The target is a peptidase inhibitor I78 family protein from Methylobacterium.

Target sequence: MRRAFLLAATLVLAGCEADPIAARATLTELGFHGIALSRAPLTGRPCAWGEPFAVRYRAVTEDGRIVNGTLCSADEATEDARLLPDAEGRR

Starting nanobody, numbered sequentially rather than by an antibody scheme: EVQLVESGGGLVQPGGSLRLSCAASGFTIEYYVMSWVRQAPGKGLEWIGRINPFDGTSYNPSLKSLVTISRDNSKNTLYLQMNSLRAEDTATYYCARTRVRRDRSGTVIPELGYWGQGTTVTVSS

Structure prediction before any mutation:
Amino acid sequence: MRRAFLLAATLVLAGCEADPIAARATLTELGFHGIALSRAPLTGRPCAWGEPFAVRYRAVTEDGRIVNGTLCSADEATEDARLLPDAEGRR
Amino acid sequence: EVQLVESGGGLVQPGGSLRLSCAASGFTIEYYVMSWVRQAPGKGLEWIGRINPFDGTSYNPSLKSLVTISRDNSKNTLYLQMNSLRAEDTATYYCARTRVRRDRSGTVIPELGYWGQGTTVTVSS
Repeated sequence: MRRAFLLAATLVLAGCEADPIAARATLTELGFHGIALSRAPLTGRPCAWGEPFAVRYRAVTEDGRIVNGTLCSADEATEDARLLPDAEGRR
Repeated sequence: EVQLVESGGGLVQPGGSLRLSCAASGFTIEYYVMSWVRQAPGKGLEWIGRINPFDGTSYNPSLKSLVTISRDNSKNTLYLQMNSLRAEDTATYYCARTRVRRDRSGTVIPELGYWGQGTTVTVSS
């Protein structure tokens, strides 16, 4: 609920969001399907200092597992993105 | 600086096995999709397979029974185990950190991204 209301705060450029169309295409090319994207939090991201663009994902791996994480990228088009799994121990 | 260094190649006899290694530096392989490709003399690049940050693997169907990709995140190293090697498996083998590039229209352009110098495997009787 609060995350949905924080979507309006991204209009202030407080957090850079990866392009969701590009991120979906990136995840698809990397072998994921069933992709659902949502905005990453404005603060507390797991991304590195040089990765201002983020988006959260829920996707299905090629072996059928549902996974969740944060896509972190130095660029909005996600051409060289890192895929950070959410849950410790569920790798 | 991103670097990938392949090793473990050499001369093997048909039917033999070999494990190739790919040591990464300048980044942590755990969070990237990593791939193996090869190039036989005079031929184009052939995709072998990939491993994702969730340990999911995908392989070229023609090679699936012969190869296994794994990684050791504590050593920042990617592996390719190859079994039942044949003369046609003679090639230079490369590991890559996969990149997904797009042209101005948004169409995906196939690209390996960062890749190493390669390690040569010769299968000869």

Every structure and binding effect here is computed, not measured.

Suppose only mutants that improve binding make the budget. Does Y32Q with F54W and Y114E qualify?

Prediction: No, binding goes down. The binder's Trp54 keeps the contacts of Phe54 and adds packing against the target's Arg65. But Gln32 only grazes the target's Ala81 and Arg82, where Tyr32 rested, and Glu114 finds no lasting partner. No single mutation can be blamed, and the starting design remains the incumbent.

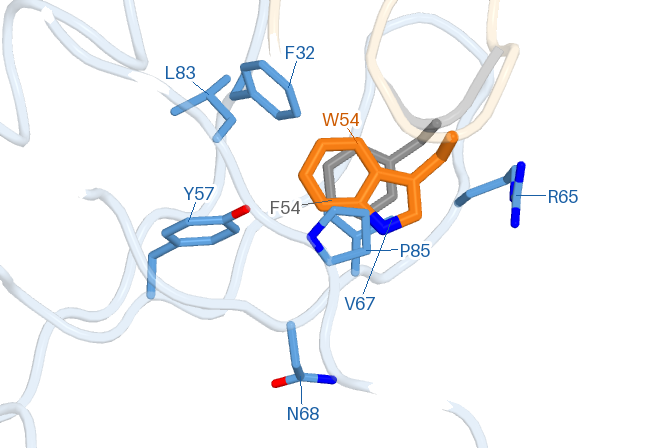
F54W near target Phe32, Tyr57 and Arg65, with the old side chain gray, the new one orange and target residues blue. The close-ups each come from a single predicted structure, whose polar contacts are dashed; the discussion ignores those that don't recur across predictions.

Is the V100F mutant a stronger or weaker binder than the incumbent?

Prediction: Much weaker. Val100, in the binder's CDR3 loop, sits against the target's helical residues Thr26, Glu29 and Leu30 and shares a backbone hydrogen bond with its Glu79. The mutant cannot be placed reliably, so crowding by the larger ring is only a guess.

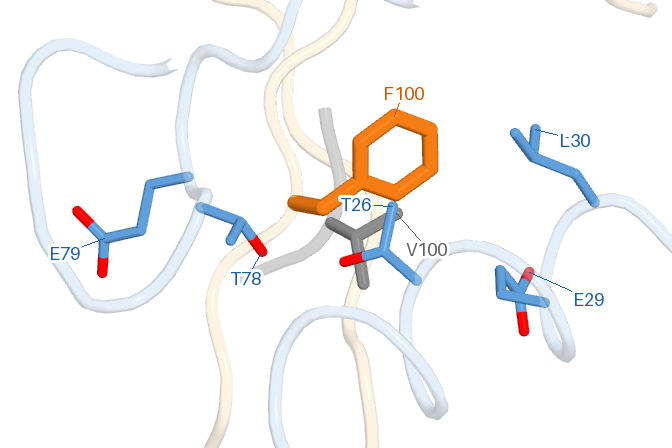
V100F beside target Thr26, Glu29, Leu30 and Glu79.

Tighter or looser binding after F54W, V100L and R102N?

Prediction: Far looser. The incumbent's Arg102 hydrogen-bonds to the target's Thr26 and the backbones of Ala22 and Ala77, a reach that asparagine probably lacks. With no trustworthy model of this complex, the mutations' effects cannot be separated.

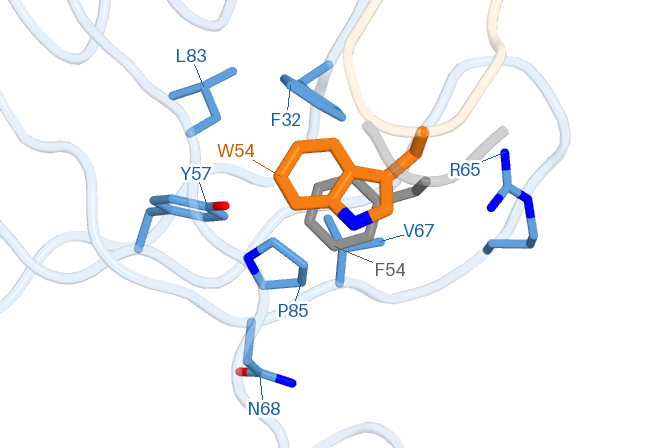
F54W among target Phe32, Tyr57, Val67 and Pro85.

What's the binding verdict on Y31F with R50Y?

Prediction: Unfavorable, with much weaker binding. The incumbent's Tyr31 lies along the target's Arg82 to Pro85 strand, and its Arg50 forms a salt bridge with target Glu62. Removing that positive charge is a plausible cost, but the mutant's placement is too uncertain to tell.

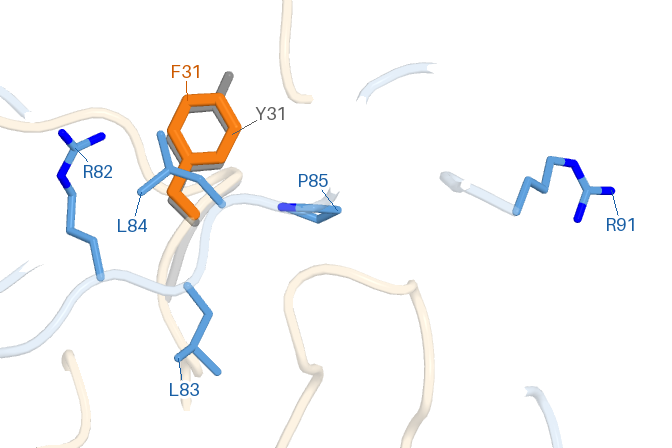
Y31F alongside target Arg82, Leu83, Leu84 and Pro85.

Does the F54Y mutant hold on to the target more tightly?

Prediction: Seemingly yes. This CDR2 ring stays nestled among the target's Phe32, Tyr57, Val67 and Pro85, while its new hydroxyl hydrogen-bonds to Tyr57 and the backbone of Asn68. Tyrosine appears to satisfy polar groups in a largely hydrophobic pocket without sacrificing packing. F54Y is carried forward.

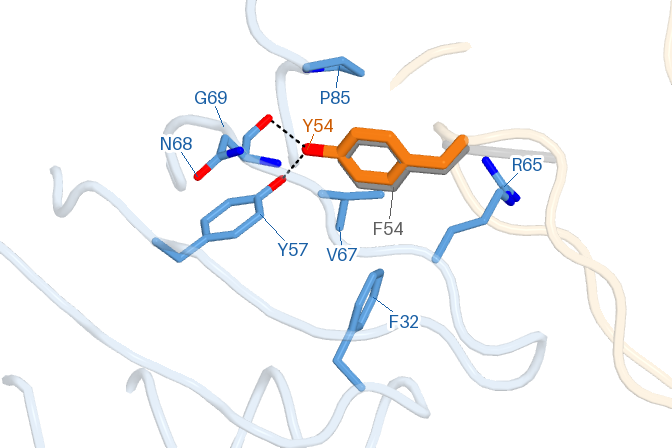
F54Y with target Phe32, Tyr57, Val67, Asn68 and Pro85.

Do G56V and P110L leave the nanobody binding the target better or worse than the incumbent?

Prediction: Better. The binder's Gly56 only brushed the target, whereas Val56 rests on target Thr61 and Asp63. In CDR3, Leu110 meets the target's Glu29, where proline had no stable contact. The added packing presumably outweighs the losses, which include binder Val100's backbone hydrogen bond. Either mutation could be responsible, and both join the incumbent.

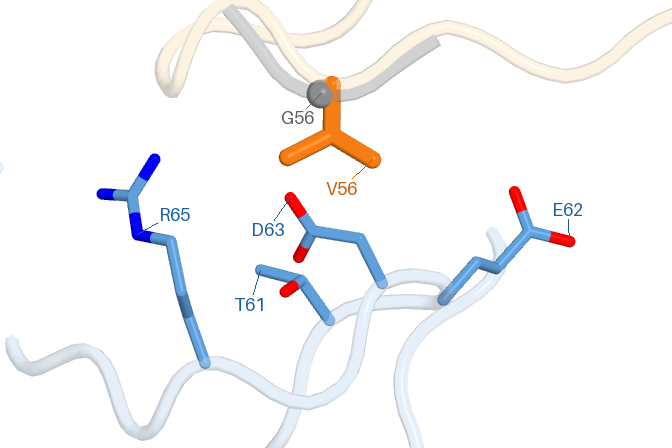
G56V near target Thr61, Glu62, Asp63 and Arg65.

If only improved binding earns a place, does P53S with S58R qualify?

Prediction: No, binding drops sharply. The binder's Ser53 trades proline's packing on target Leu83 for a hydrogen bond to its backbone, and Arg58 turns a hydrogen bond with target Glu62 into a salt bridge. These reasonable contacts do not explain the drop, though proline may have helped hold CDR2 in shape.

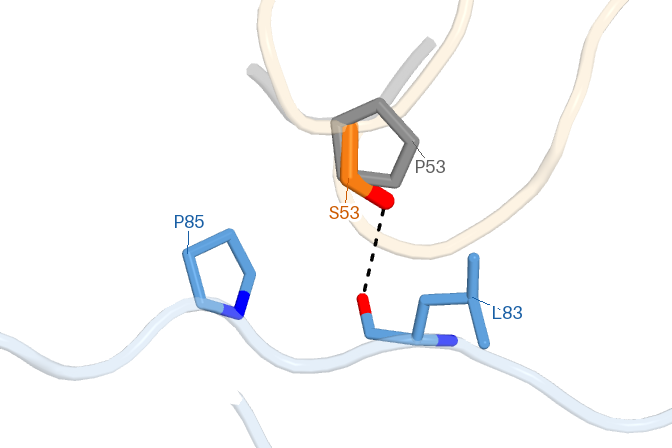
P53S next to target Leu83 and Pro85.

Is the mutant carrying T98L, R99K and G113A stronger or weaker than the incumbent?

Prediction: Stronger. The binder's Lys99 lies against target Glu79 and Asp80, giving up arginine's salt bridge and hydrogen bond to Glu79. Leu98 makes only glancing contact, and Ala113 nothing steady. The binder's Val100 regains its backbone bond to Glu79 while leaving target Leu30, which suggests that CDR3 settles differently. All three mutations are kept, with the credit unassigned.

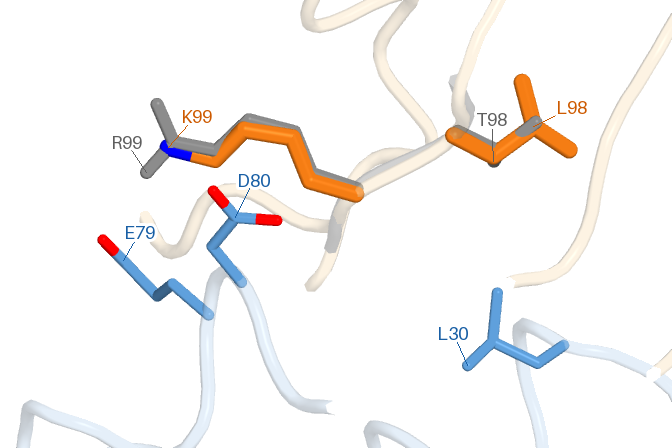
R99K and T98L near target Leu30, Glu79 and Asp80.

Is binding tighter or looser after V33A and R102N?

Prediction: Much looser. The binder's Ala33 still touches target Leu30, as valine did. Asn102, however, loses arginine's packing on target Ala22 and the backbone hydrogen bond to Glu79. That makes R102N the likelier culprit, although it is not tested alone.

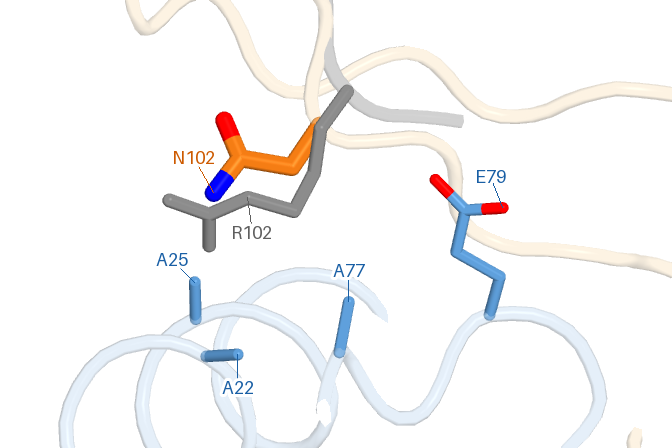
R102N with target Ala22, Ala25, Ala77 and Glu79.

What's the verdict on binding for Y54T with V100F?

Prediction: Strongly unfavorable. The binder's Thr54 still reaches target Phe32 but loses Tyr57, Val67, Asn68 and Pro85, apparently leaving the pocket underfilled. Phe100 keeps its backbone bond and swaps target Glu29 for Leu30, while the binder's Arg50 loses its salt bridge to Glu62. Both mutations may contribute.

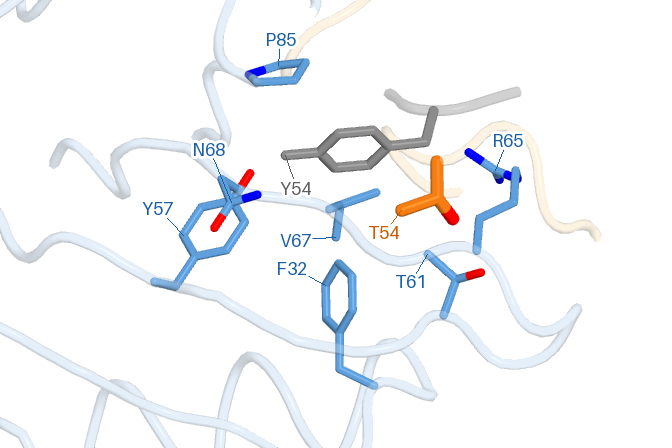
Y54T among target Phe32, Tyr57, Thr61 and Val67.

Does the mutant with N52T, Y54L and V108R grip the target more tightly?

Prediction: Seemingly not; its grip loosens greatly. In the incumbent, Asn52 and Tyr54 both lean on target Phe32, and Val108 on target Glu29. Leucine cannot supply tyrosine's side-chain hydrogen bonds, but no dependable structure emerges to show which change matters.

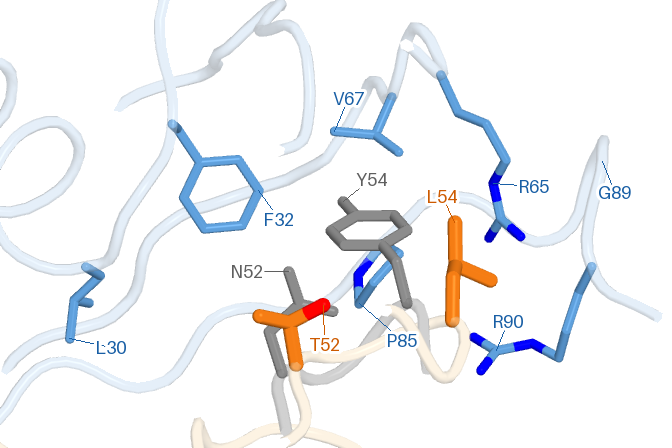
Y54L and N52T near target Leu30, Phe32, Val67 and Pro85.

With Y54W, V100Y and L110K, does the mutant bind the target better or worse than the incumbent?

Prediction: Worse. The binder's Trp54 fills the pocket and reaches target Leu83, but lacks the hydrogen bonds to Tyr57 and Asn68. Tyr100 loses valine's contact with target Thr26, and Lys110 only skims target Glu29 despite their opposite charges. Extra bulk and charge seem a poor trade for the incumbent's fit.

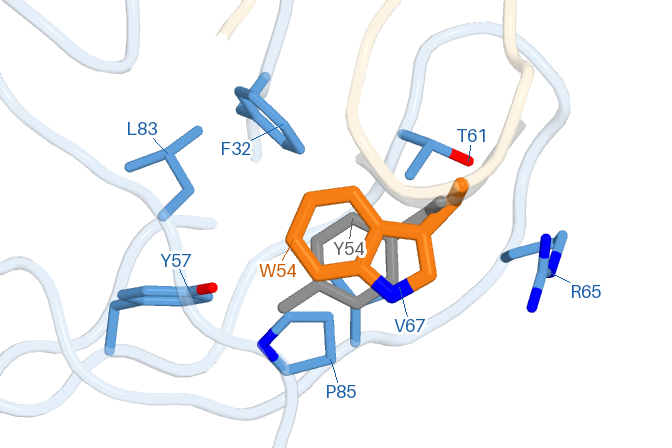
Y54W surrounded by target Phe32, Tyr57, Val67, Leu83 and Pro85.

On a budget reserved for better binders, does V100K qualify?

Prediction: It doesn't; binding falls. The binder's Lys100 keeps the backbone bond to target Glu79 and adds hydrogen bonds to Thr26, Thr78 and the backbones of Ala22 and Ala77. Yet it leaves target Glu29, and the binder's Arg102 loses its hold on Ala22 and Glu79. Lysine may be gaining contacts at its neighbor's expense.

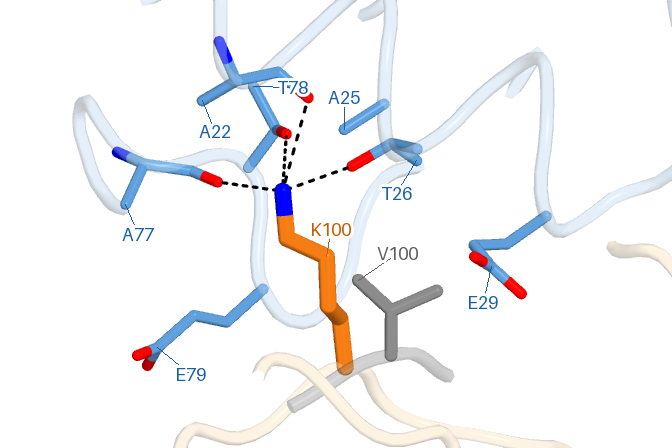
V100K with target Ala22, Thr26, Ala77, Thr78 and Glu79.

Do V56L, K99H and V100N give a stronger or weaker binder than the incumbent?

Prediction: Far weaker. Each replaces a packing residue: Val56 against target Thr61 and Asp63, and Lys99 and Val100 against target Glu79 and its surroundings. The mutant has no convincing bound arrangement, so its contacts offer no explanation.

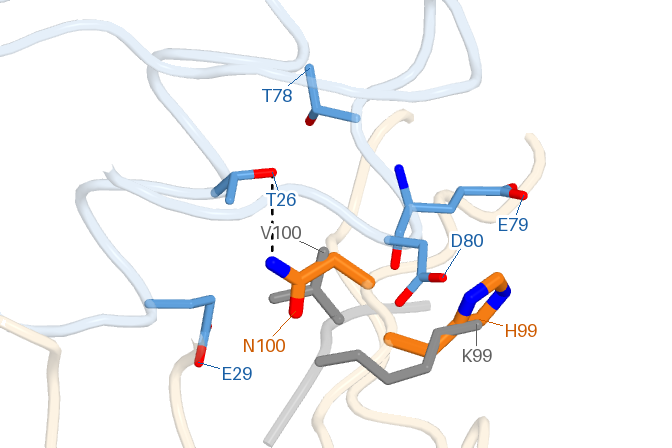
V100N and K99H near target Thr26, Glu29, Glu79 and Asp80.

Tighter or looser after N52D, S58A and V108L?

Prediction: Looser. The mutated sites change little: Asp52 stays on target Phe32, Ala58 remains marginal, and Leu108 adds target Ala25 to its Glu29 contact. The cost may be indirect, since the binder's Lys99 and Val100 both lose their packing on target Glu79, and Val100's backbone bond goes too.

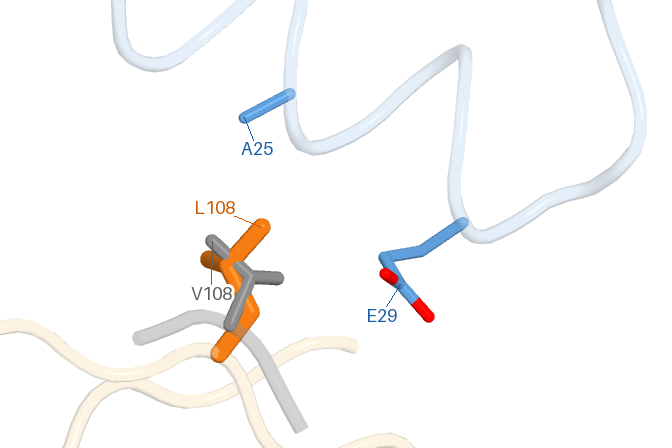
V108L beside target Ala25 and Glu29.

What's the binding verdict on S58K with V100F?

Prediction: Unfavorable, by a wide margin. The binder's Lys58, like serine, hardly engages target Glu62. Phe100 picks up target Leu30 and Ala81 but leaves Glu29, and the binder's Arg102 loses its backbone bond to Glu79. Given its earlier showing alone, V100F is the main suspect.

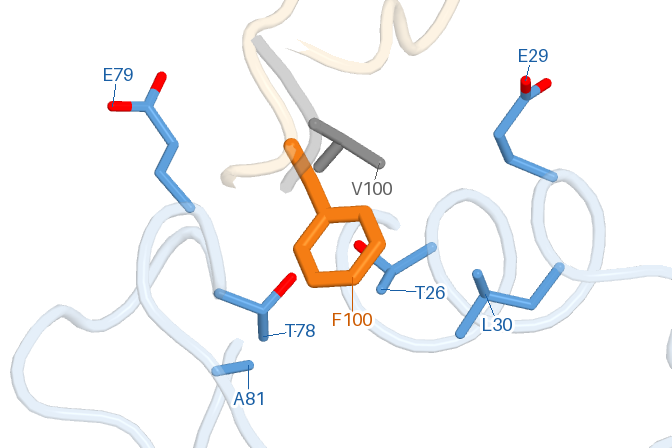
V100F among target Thr26, Leu30, Glu79 and Ala81.

Does the Y54N mutant hold the target more tightly?

Prediction: Seemingly not; its hold is far weaker. Asparagine is probably too small and polar to replace a ring that spans the target's Phe32, Tyr57, Val67 and Pro85, although the modelled complex is too uncertain to show this.

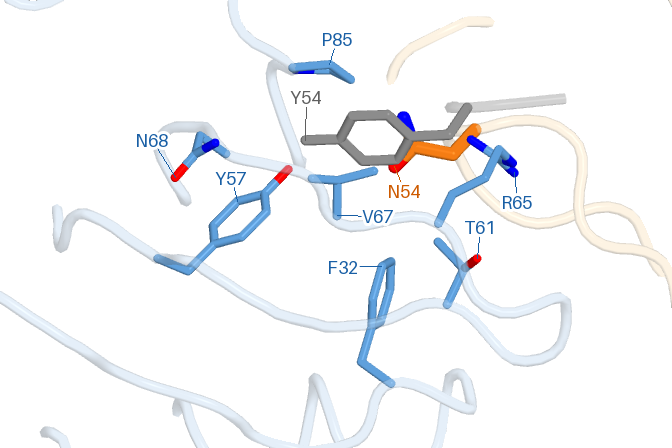
Y54N near target Phe32, Tyr57, Val67 and Asn68.

The best design overall carries F54Y, G56V, T98L, R99K, P110L and G113A. Its interface is modelled with confidence, and it is predicted to bind far better than the start.

Final sequence: EVQLVESGGGLVQPGGSLRLSCAASGFTIEYYVMSWVRQAPGKGLEWIGRINPYDVTSYNPSLKSLVTISRDNSKNTLYLQMNSLRAEDTATYYCARLKVRRDRSGTVILELAYWGQGTTVTVSS

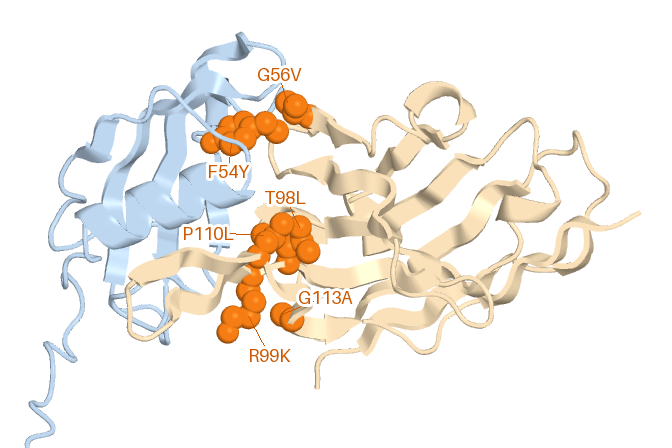
The final complex, with the target pale blue, the binder pale orange and side chains that differ from the start as orange spheres.

The predictions favor tyrosine at binder position 54 most clearly: a ring for the hydrophobic pocket, with a hydroxyl for target Tyr57 and Asn68. At position 100 they favor compact valine, wedged between the target's helix and Glu79. Around these, they support keeping the binder's Tyr31 and Pro53 against the target's Leu83 strand, positive Arg50 and Arg97 opposite target Glu62 and Asp80, and long Arg102 reaching target Ala22. Aliphatic Val56 and Leu110 are favored as a pair, and Leu98, Lys99 and Ala113 as a group.

They argue against nonaromatic residues at 54, larger or polar ones at 100, and shortening Arg102, though much of that evidence comes from combined mutations. They also suggest caution with new contacts that disturb CDR3's existing hold on the target's Glu79.